Student: One arginine on a helix of the target meets both a tyrosine and an aspartate of the starting minibinder. The target is an RNA-binding S4 domain-containing protein from Actinomycetota, possibly just one domain of it.

Target sequence: MRVDVWLWAVRLAKSRSVATAWCRAGHVRVNGSRVKPASSVKVGDTVEFRTDRDRVVDVVALLPRRVGAPEAVKAYVDRSPAPLPREYVAPAGVRDRGTGRPTKRERRALDRLRGRD

Starting binder: SLVVEIMAELEDHPGYDAIDDIFFELYEIADRTDSAAIENRAFFAAFDRIERLFPDLRRNVARWKREYRRRNQ

Folding the sequences together gives this model.
Amino acid sequence: MRVDVWLWAVRLAKSRSVATAWCRAGHVRVNGSRVKPASSVKVGDTVEFRTDRDRVVDVVALLPRRVGAPEAVKAYVDRSPAPLPREYVAPAGVRDRGTGRPTKRERRALDRLRGRD
Amino acid sequence: SLVVEIMAELEDHPGYDAIDDIFFELYEIADRTDSAAIENRAFFAAFDRIERLFPDLRRNVARWKREYRRRNQ
């Protein structure tokens, strides 16, 4: 199953295109290796990704579609490090949650990572 | 990534999922080409499609087009 679709299906990414963008930026690892958006995951894999903090999850189930939060949390084991102190985190998640803020340099580097330059 | 920023702006918009599908399809196109010109045309086609489907986003789309040009020029 594609890692970008899985991240969306288990509600770790808000949308599929956001999960795809994370993979293209090199912010997702499976079993320690950087992955492409279409790279596969299987039960037992460890997925690392970065949002507003470092996230580490073990894959427990593959879901064919996006599910509600109670079912989603059963599909992985969350082993993420403790989050940053709350006083730094801006008002709960609106507008800033999961934002990628890549610079022009990062975007150009991502284009080169597509393997066609 | 501009797409991540746009999707964050639209978190509460009723067209969120449809717009996400448009950007997901756009990334499929971008992954199959080395041509910046083809990729740029695909981005502007996606923006035009969003505006047609969601006229309330006309000003947002105009701003996103300007930002895309700035980042790619």
């Amino acid at each position: 199953m594609r890692v970008d679709v899985w991240l969306w299906a288990v509600r770790l990414a808000k949308s599929r295109s956001v999960a795809t963008a994370w993979c293209r930026a090199g912010h997702v690892r499976v079993n320690g290796s950087r992955v492409k958006p279409a790279s596969s995951v299987k039960v037992g894999d460890t997925v690392e990704f970065r949002t507003d903090r470092d996230r580490v999850v073990d894959v427990v189930a593959l879901l064919p579609r996006r599910v509600g939060a109670p079912e989603a949390v059963k599909a992985y084991v969350d082993r993420s490090p403790a989050p940053l102190p709350r006083e730094y985190v801006a008002p709960a998640g609106v507008r800033d949650r999961g934002t990628g803020r890549p610079t022009k340099r990062e975007r150009r580097a991502l284009d080169r990572l597509r393997g066609r330059d | 990534s501009l797409v991540v920023e746009i999707m964050a702006e639209l978190e509460d918009h009723p067209g969120y999922d449809a717009i996400d599908d448009i950007f997901f399809e756009l990334y499929e196109i971008a992954d199959r080409t080395d041509s910046a010109a083809i990729e740029n045309r695909a981005f502007f086609a996606a923006f035009d499609r969003i505006e047609r489907l969601f006229p309330d986003l006309r000003r947002n789309v105009a701003r996103w087009k300007r930002e895309y040009r700035r980042r790619n020029q």

What surrounds that arginine?

Tutor: It is the target's Arg24, at one end of a stretch that begins at Lys14. The binder's second helix lies along this stretch, supplying Tyr16, Asp20, Asp21, Phe24, Tyr27 and Asp31, while Met7 and Glu11 reach in from the first helix and a loop. All structures and outcomes here come from computation, and no binding has been measured.

Student: Does N72A make this a better binder?

Tutor: No, it is predicted to be no different. Position 72 is near the end of the binder's fourth helix, where neither asparagine nor alanine holds a steady contact with the target. The pose moves, but the starting design stays the best so far.

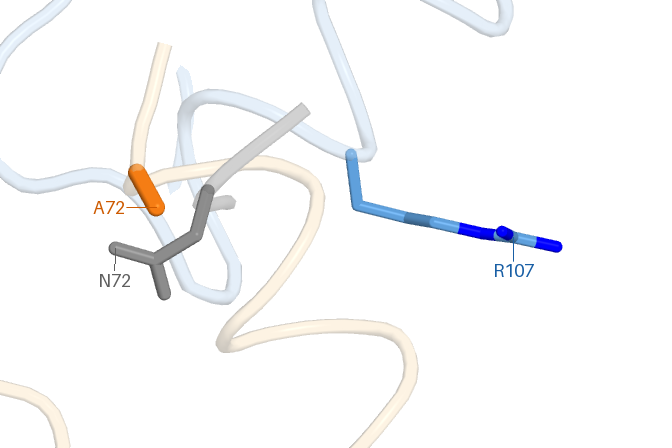
N72A near target Arg107, with the old side chain in gray, the new one in orange and target residues in blue. The close-ups each come from a single predicted structure, whose polar contacts are dashed; the description keeps to bonds found in a majority of the models.

Student: Does E9Q raise, lower or preserve binding?

Tutor: It preserves predicted binding. The mutation removes a negative charge from the first helix, but neither Glu9 nor Gln9 has a lasting partner on the target. Despite a change in pose, that charge seems dispensable. Glu9 stays.

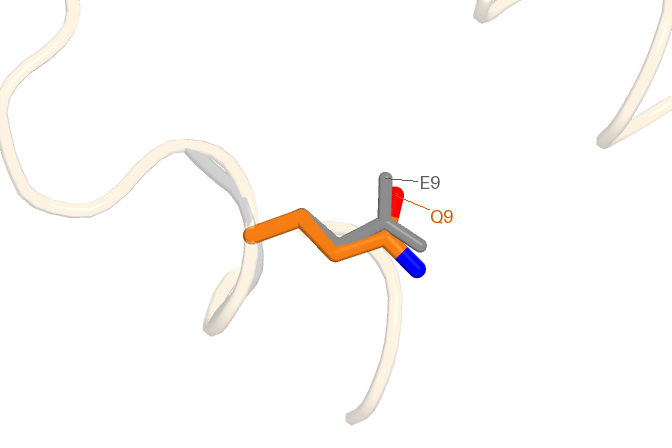
E9Q, with the old binder overlaid on the new pose and no target residue near enough to draw.

Student: Any binding benefit from Y16E?

Tutor: None, it is a predicted liability. The binder's Tyr16, in the second helix, rests against the target's Lys14 and Ser15. With glutamate, the complex has no reliable placement. An acid beside a lysine sounds attractive, but the broad ring probably offers a packing surface that glutamate cannot replace.

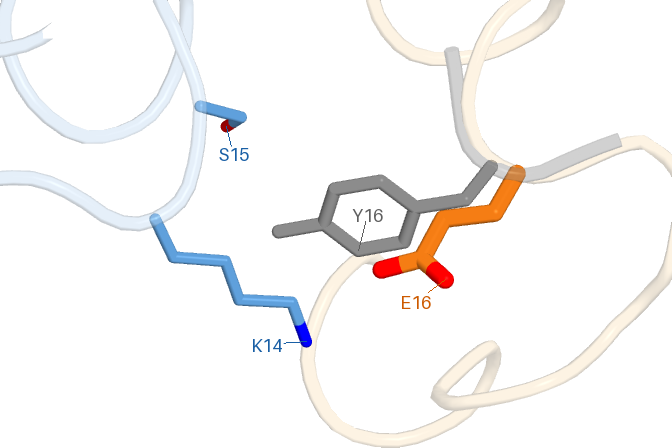
Y16E beside target Lys14 and Ser15.

Student: Would E9D improve the binder?

Tutor: No, the prediction is about the same. In an altered pose, the shorter acid just grazes the target's Arg97, Gly98 and Gly100. Those glancing contacts bring no evident gain, so position 9 accepts aspartate as readily as glutamine, and we keep glutamate.

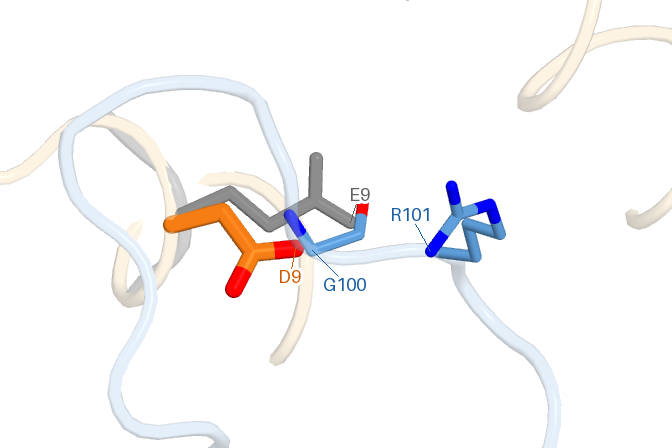
E9D near target Gly100 and Arg101, with the old binder overlaid on the new pose.

Student: Which way does V4F move binding?

Tutor: It lowers predicted binding. Val4, in the binder's first helix, only brushes the target's Val18 and Ala21. Phenylalanine leaves the docking uncertain. The ring may be too bulky for this spot, either against the target or within the binder.

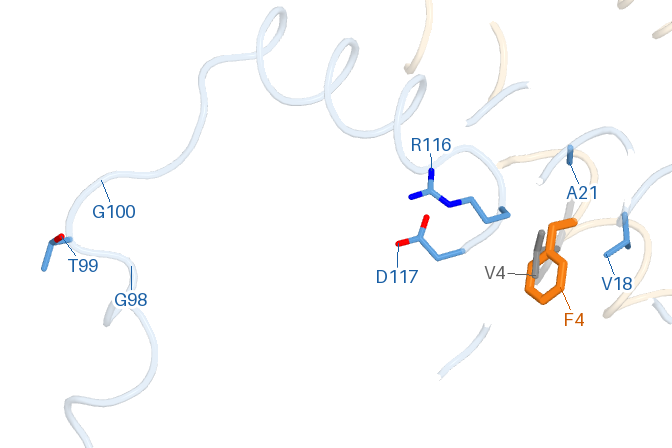
V4F with target Val18, Ala21 and nearby residues including Gly98, Thr99 and Gly100.

Student: Is anything gained from V4A?

Tutor: No, it is also predicted to hurt, again without a dependable pose. Since both a larger and a smaller side chain do worse, bulk alone cannot be the explanation. Valine's particular size and shape may help seat the first helix, although its light target contacts don't establish that. The starting design remains the best so far.

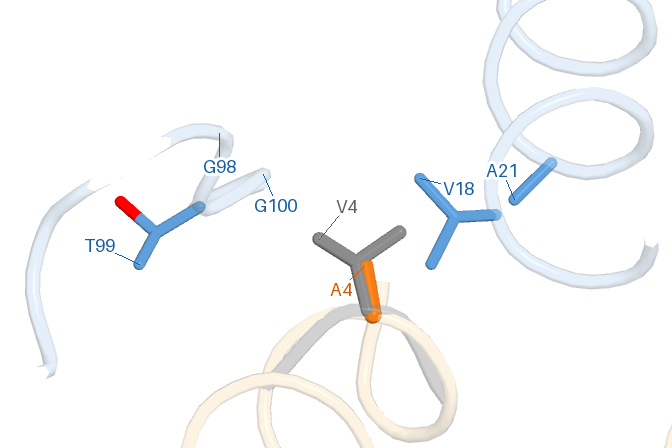
V4A overlaid on the earlier design's pose, near target Val18, Ala21, Gly98, Thr99 and Gly100.

Student: Does F24T make a better binder?

Tutor: Yes, it is predicted to. The binder's Phe24, in the second helix, lies against the target's Arg16, whereas threonine only lightly touches Arg16 and Ser17. The binder repositions, and its Asp21 loses a salt bridge to Arg16. These thinner contacts don't explain the gain, though a small polar side chain may let the helix settle more comfortably. This becomes the best design so far, and Thr24 carries forward.

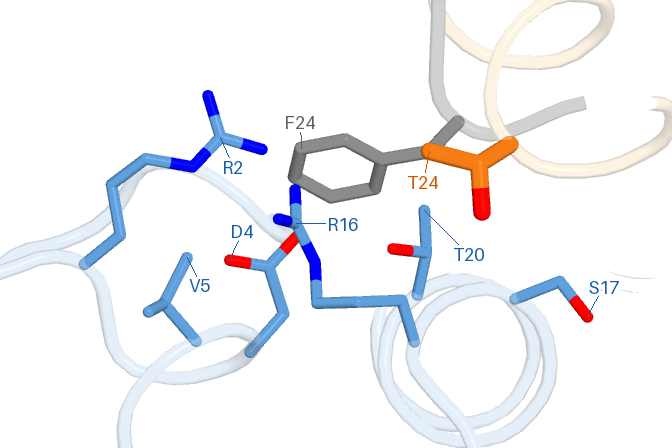
F24T among target Arg2, Asp4, Val5, Arg16, Ser17 and Thr20.

Student: Does E39H strengthen binding, weaken it or leave it alone?

Tutor: It sharply weakens predicted binding. In the best design so far, Glu39 reaches from the third helix to form a salt bridge with the target's Arg24. With histidine, no convincing pose emerges. Histidine is mostly neutral and cannot supply the same charge pairing, which suggests that this bridge is an important anchor.

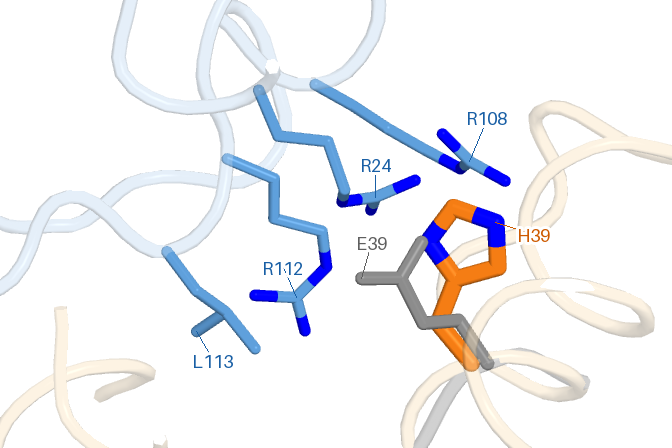
E39H overlaid on the earlier design's pose, with target Arg24, Arg108, Arg112 and Leu113.

Student: Does D20M offer any benefit?

Tutor: None, it is a large predicted liability. The binder's Asp20, in the second helix, hydrogen bonds to the target's Ser15 and Ser17 and to the backbone of Arg16 and Ser17. This is where a target helix begins, and a short carboxylate is well suited to capping the exposed backbone NH groups at such a place. Methionine cannot reproduce that network, which probably explains why the binder no longer finds a clear position.

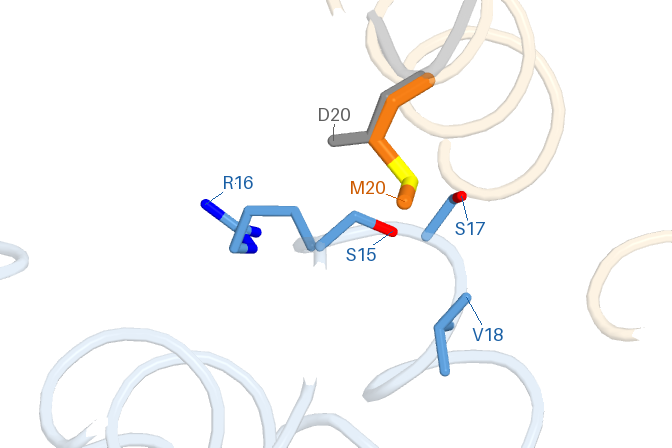
D20M overlaid on the earlier design's pose, beside target Ser15, Arg16, Ser17 and Val18.

Student: Is the binder better with Y27D?

Tutor: No, it is predicted to be far worse. Tyr27 extends from the binder's second helix across the target's Ser17, Thr20, Ala21 and Arg24. With aspartate, the pose becomes unreliable. The ring covers about two turns of the target helix, and a short acid presumably leaves that surface bare, even with an arginine nearby.

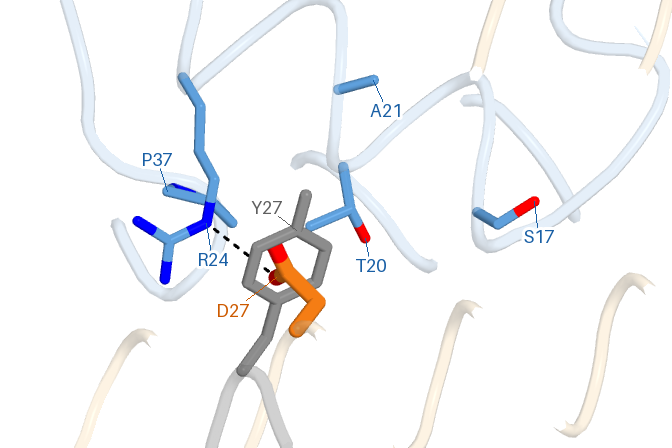
Y27D with target Ser17, Thr20, Ala21, Arg24 and Pro37.

Student: What does D31E do to binding?

Tutor: It raises predicted binding by a large margin. Asp31, in the second helix, pairs with the target's Arg24. Glutamate keeps the charge but is one carbon longer, and in a shifted pose it forms a salt bridge with the target's Arg2 instead. The likely advantage is that the binder gains a separate anchor, while its Glu39 can still serve Arg24. Glu31 joins Thr24 in the best design so far.

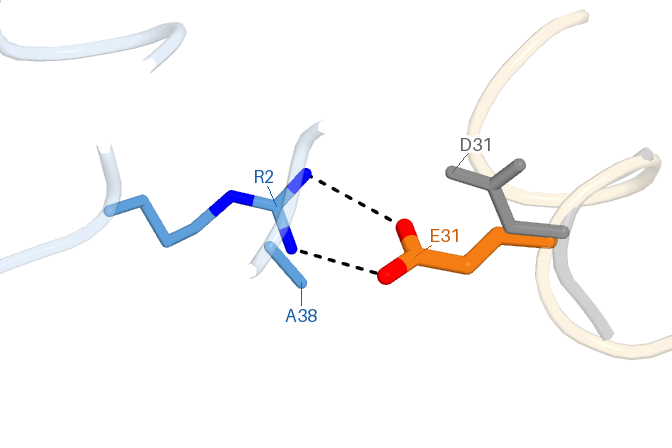
D31E near target Arg2 and Ala38, with the old binder overlaid on the new pose.

Student: Any gain from L26A?

Tutor: Yes, a predicted benefit. Leu26, in the second helix, makes only marginal contact with the target's Leu113, and alanine makes no steady one. The pose adjusts, however, and the binder's Thr24 gains a hydrogen bond to the backbone of the target's Ser17. The effect therefore looks indirect, with the smaller side chain perhaps allowing a better fit elsewhere. The best design so far now carries Thr24, Ala26 and Glu31.

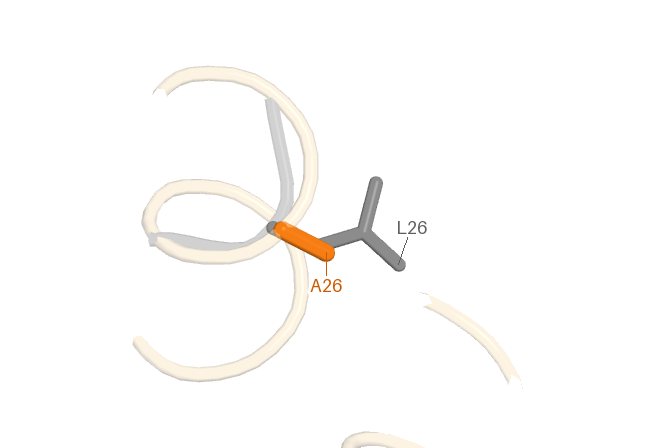
L26A, with the old binder overlaid on the new pose and no target residue within drawing range.

Student: Does D56H improve on that design?

Tutor: No, it is expected to bind about equally well. Position 56 sits in a binder loop, and neither aspartate nor histidine engages the target consistently. The pose changes somewhat, but losing an acid seems to cost little when it has no partner. Asp56 stays.

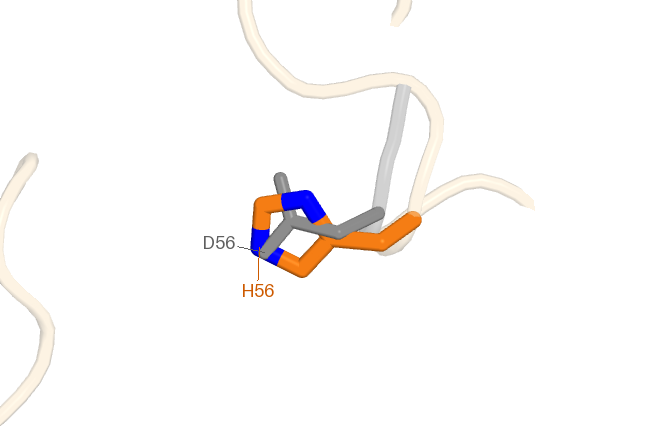
D56H, with no target residue close enough to show.

Student: Does E28D raise, lower or preserve binding?

Tutor: It preserves predicted binding, though the pose shifts. Glu28 is next to Tyr27 in the binder's second helix, yet neither it nor the shorter aspartate holds on to the target. Acid length matters at position 31, where there is an arginine to reach, and apparently not here. We keep Glu28.

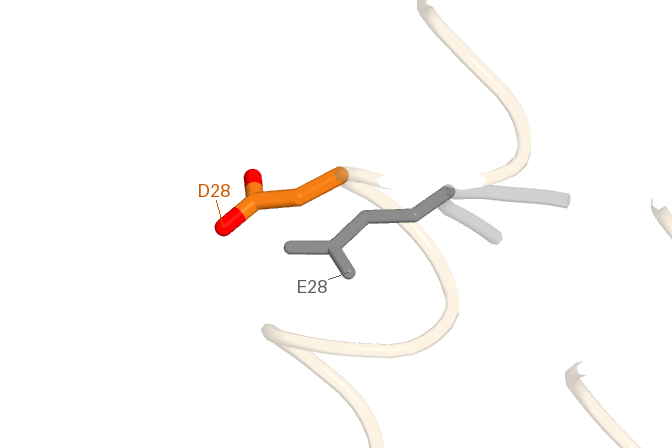
E28D, with no target residue in drawing range.

Student: Is there a binding benefit from N60Q?

Tutor: No benefit and no harm are predicted. The mutation lengthens an amide side chain in the fourth helix. The binder sits differently, but neither residue has a stable target contact, so the design is not taken forward.

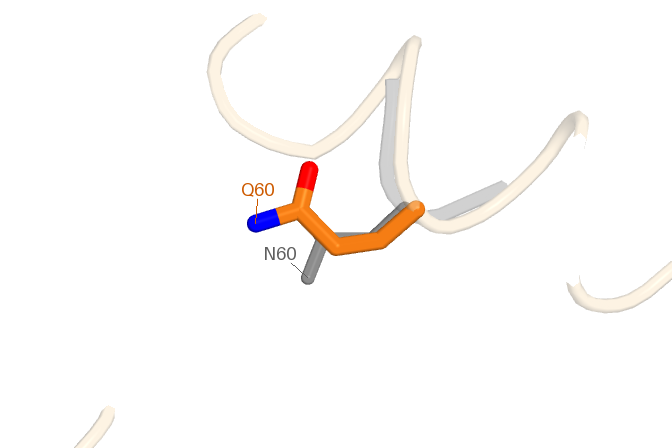
N60Q, with no target residue near enough to appear.

Student: Does A30D make the binder better?

Tutor: No, much worse in the prediction. Ala30, in the second helix, just skims the target's Arg24. Aspartate forms a salt bridge with that arginine, and the pose moves. The new contact alone doesn't explain the loss. Perhaps the acid competes with the binder's Glu39, or crowds the spot where Tyr27 meets the arginine. An added salt bridge does not guarantee a better interface, and Ala30 stays.

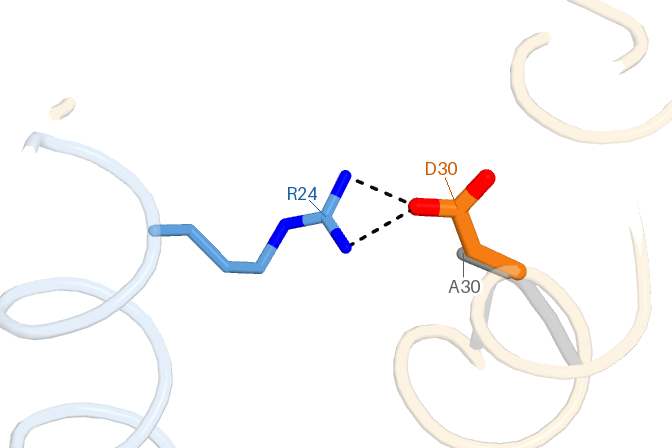
A30D beside target Arg24.

Student: How does R70M affect binding?

Tutor: It leaves predicted binding essentially unchanged. Arg70 is near the end of the fourth helix, and neither it nor methionine keeps contact with the target. The pose shifts, but removing this positive charge brings no evident advantage, even against such an arginine-rich partner. Arg70 is retained.

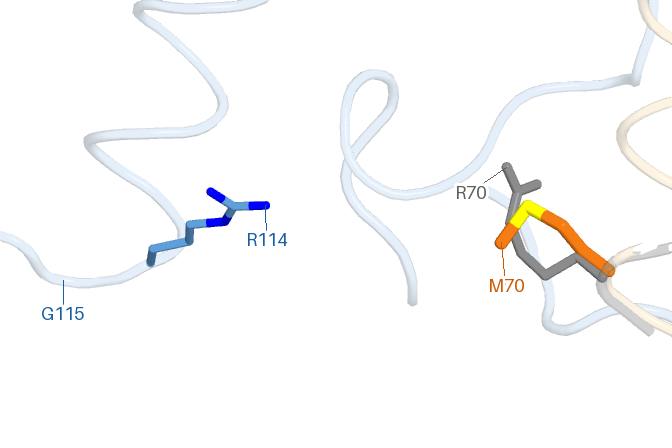
R70M near target Arg114 and Gly115.

Student: Which design is best overall?

Tutor: The one combining F24T, D31E and L26A. It is predicted to bind far better than the starting design, and its interface is modelled with confidence.

Final binder: SLVVEIMAELEDHPGYDAIDDIFTEAYEIAERTDSAAIENRAFFAAFDRIERLFPDLRRNVARWKREYRRRNQ

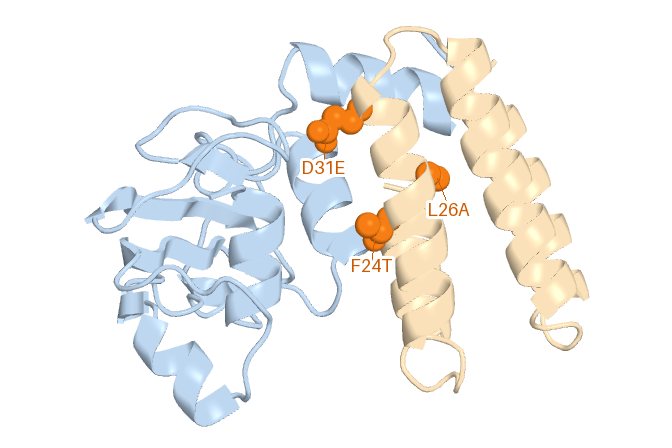
The whole final complex, with the target in pale blue, the binder in pale orange and the side chains that differ from the start as orange spheres.

Student: So what does this target want from a binder?

Tutor: The predictions favor a helix laid along the target's stretch from Lys14 to Arg24, with acids placed precisely. The binder's Asp20 supplies a short carboxylate for Ser15, Ser17 and the backbone at the start of the target helix. Two glutamates serve separate target arginines, with Glu31 pairing with Arg2 and Glu39 with Arg24. The binder's Glu11 also pairs with Lys14, though no mutation tests it.

Packing matters alongside charge. The predictions favor the binder's Tyr27 ring across Ser17, Thr20, Ala21 and Arg24, and its Tyr16 against Ser15. From the first helix, Val3 rests on the target's Ser17 and Met7 on Val18, both untested, while position 4 does best with valine. Smaller side chains suit binder positions 24 and 26: threonine, which lies against Arg16 and bonds to the Ser17 backbone, and alanine.

The changes to avoid are trading either tyrosine for an acid, removing the carboxylate at binder position 20 or 39, and putting an aspartate at position 30. Positions 9, 28, 56, 60, 70 and 72 tolerate the mutations tried, but offer no predicted gain.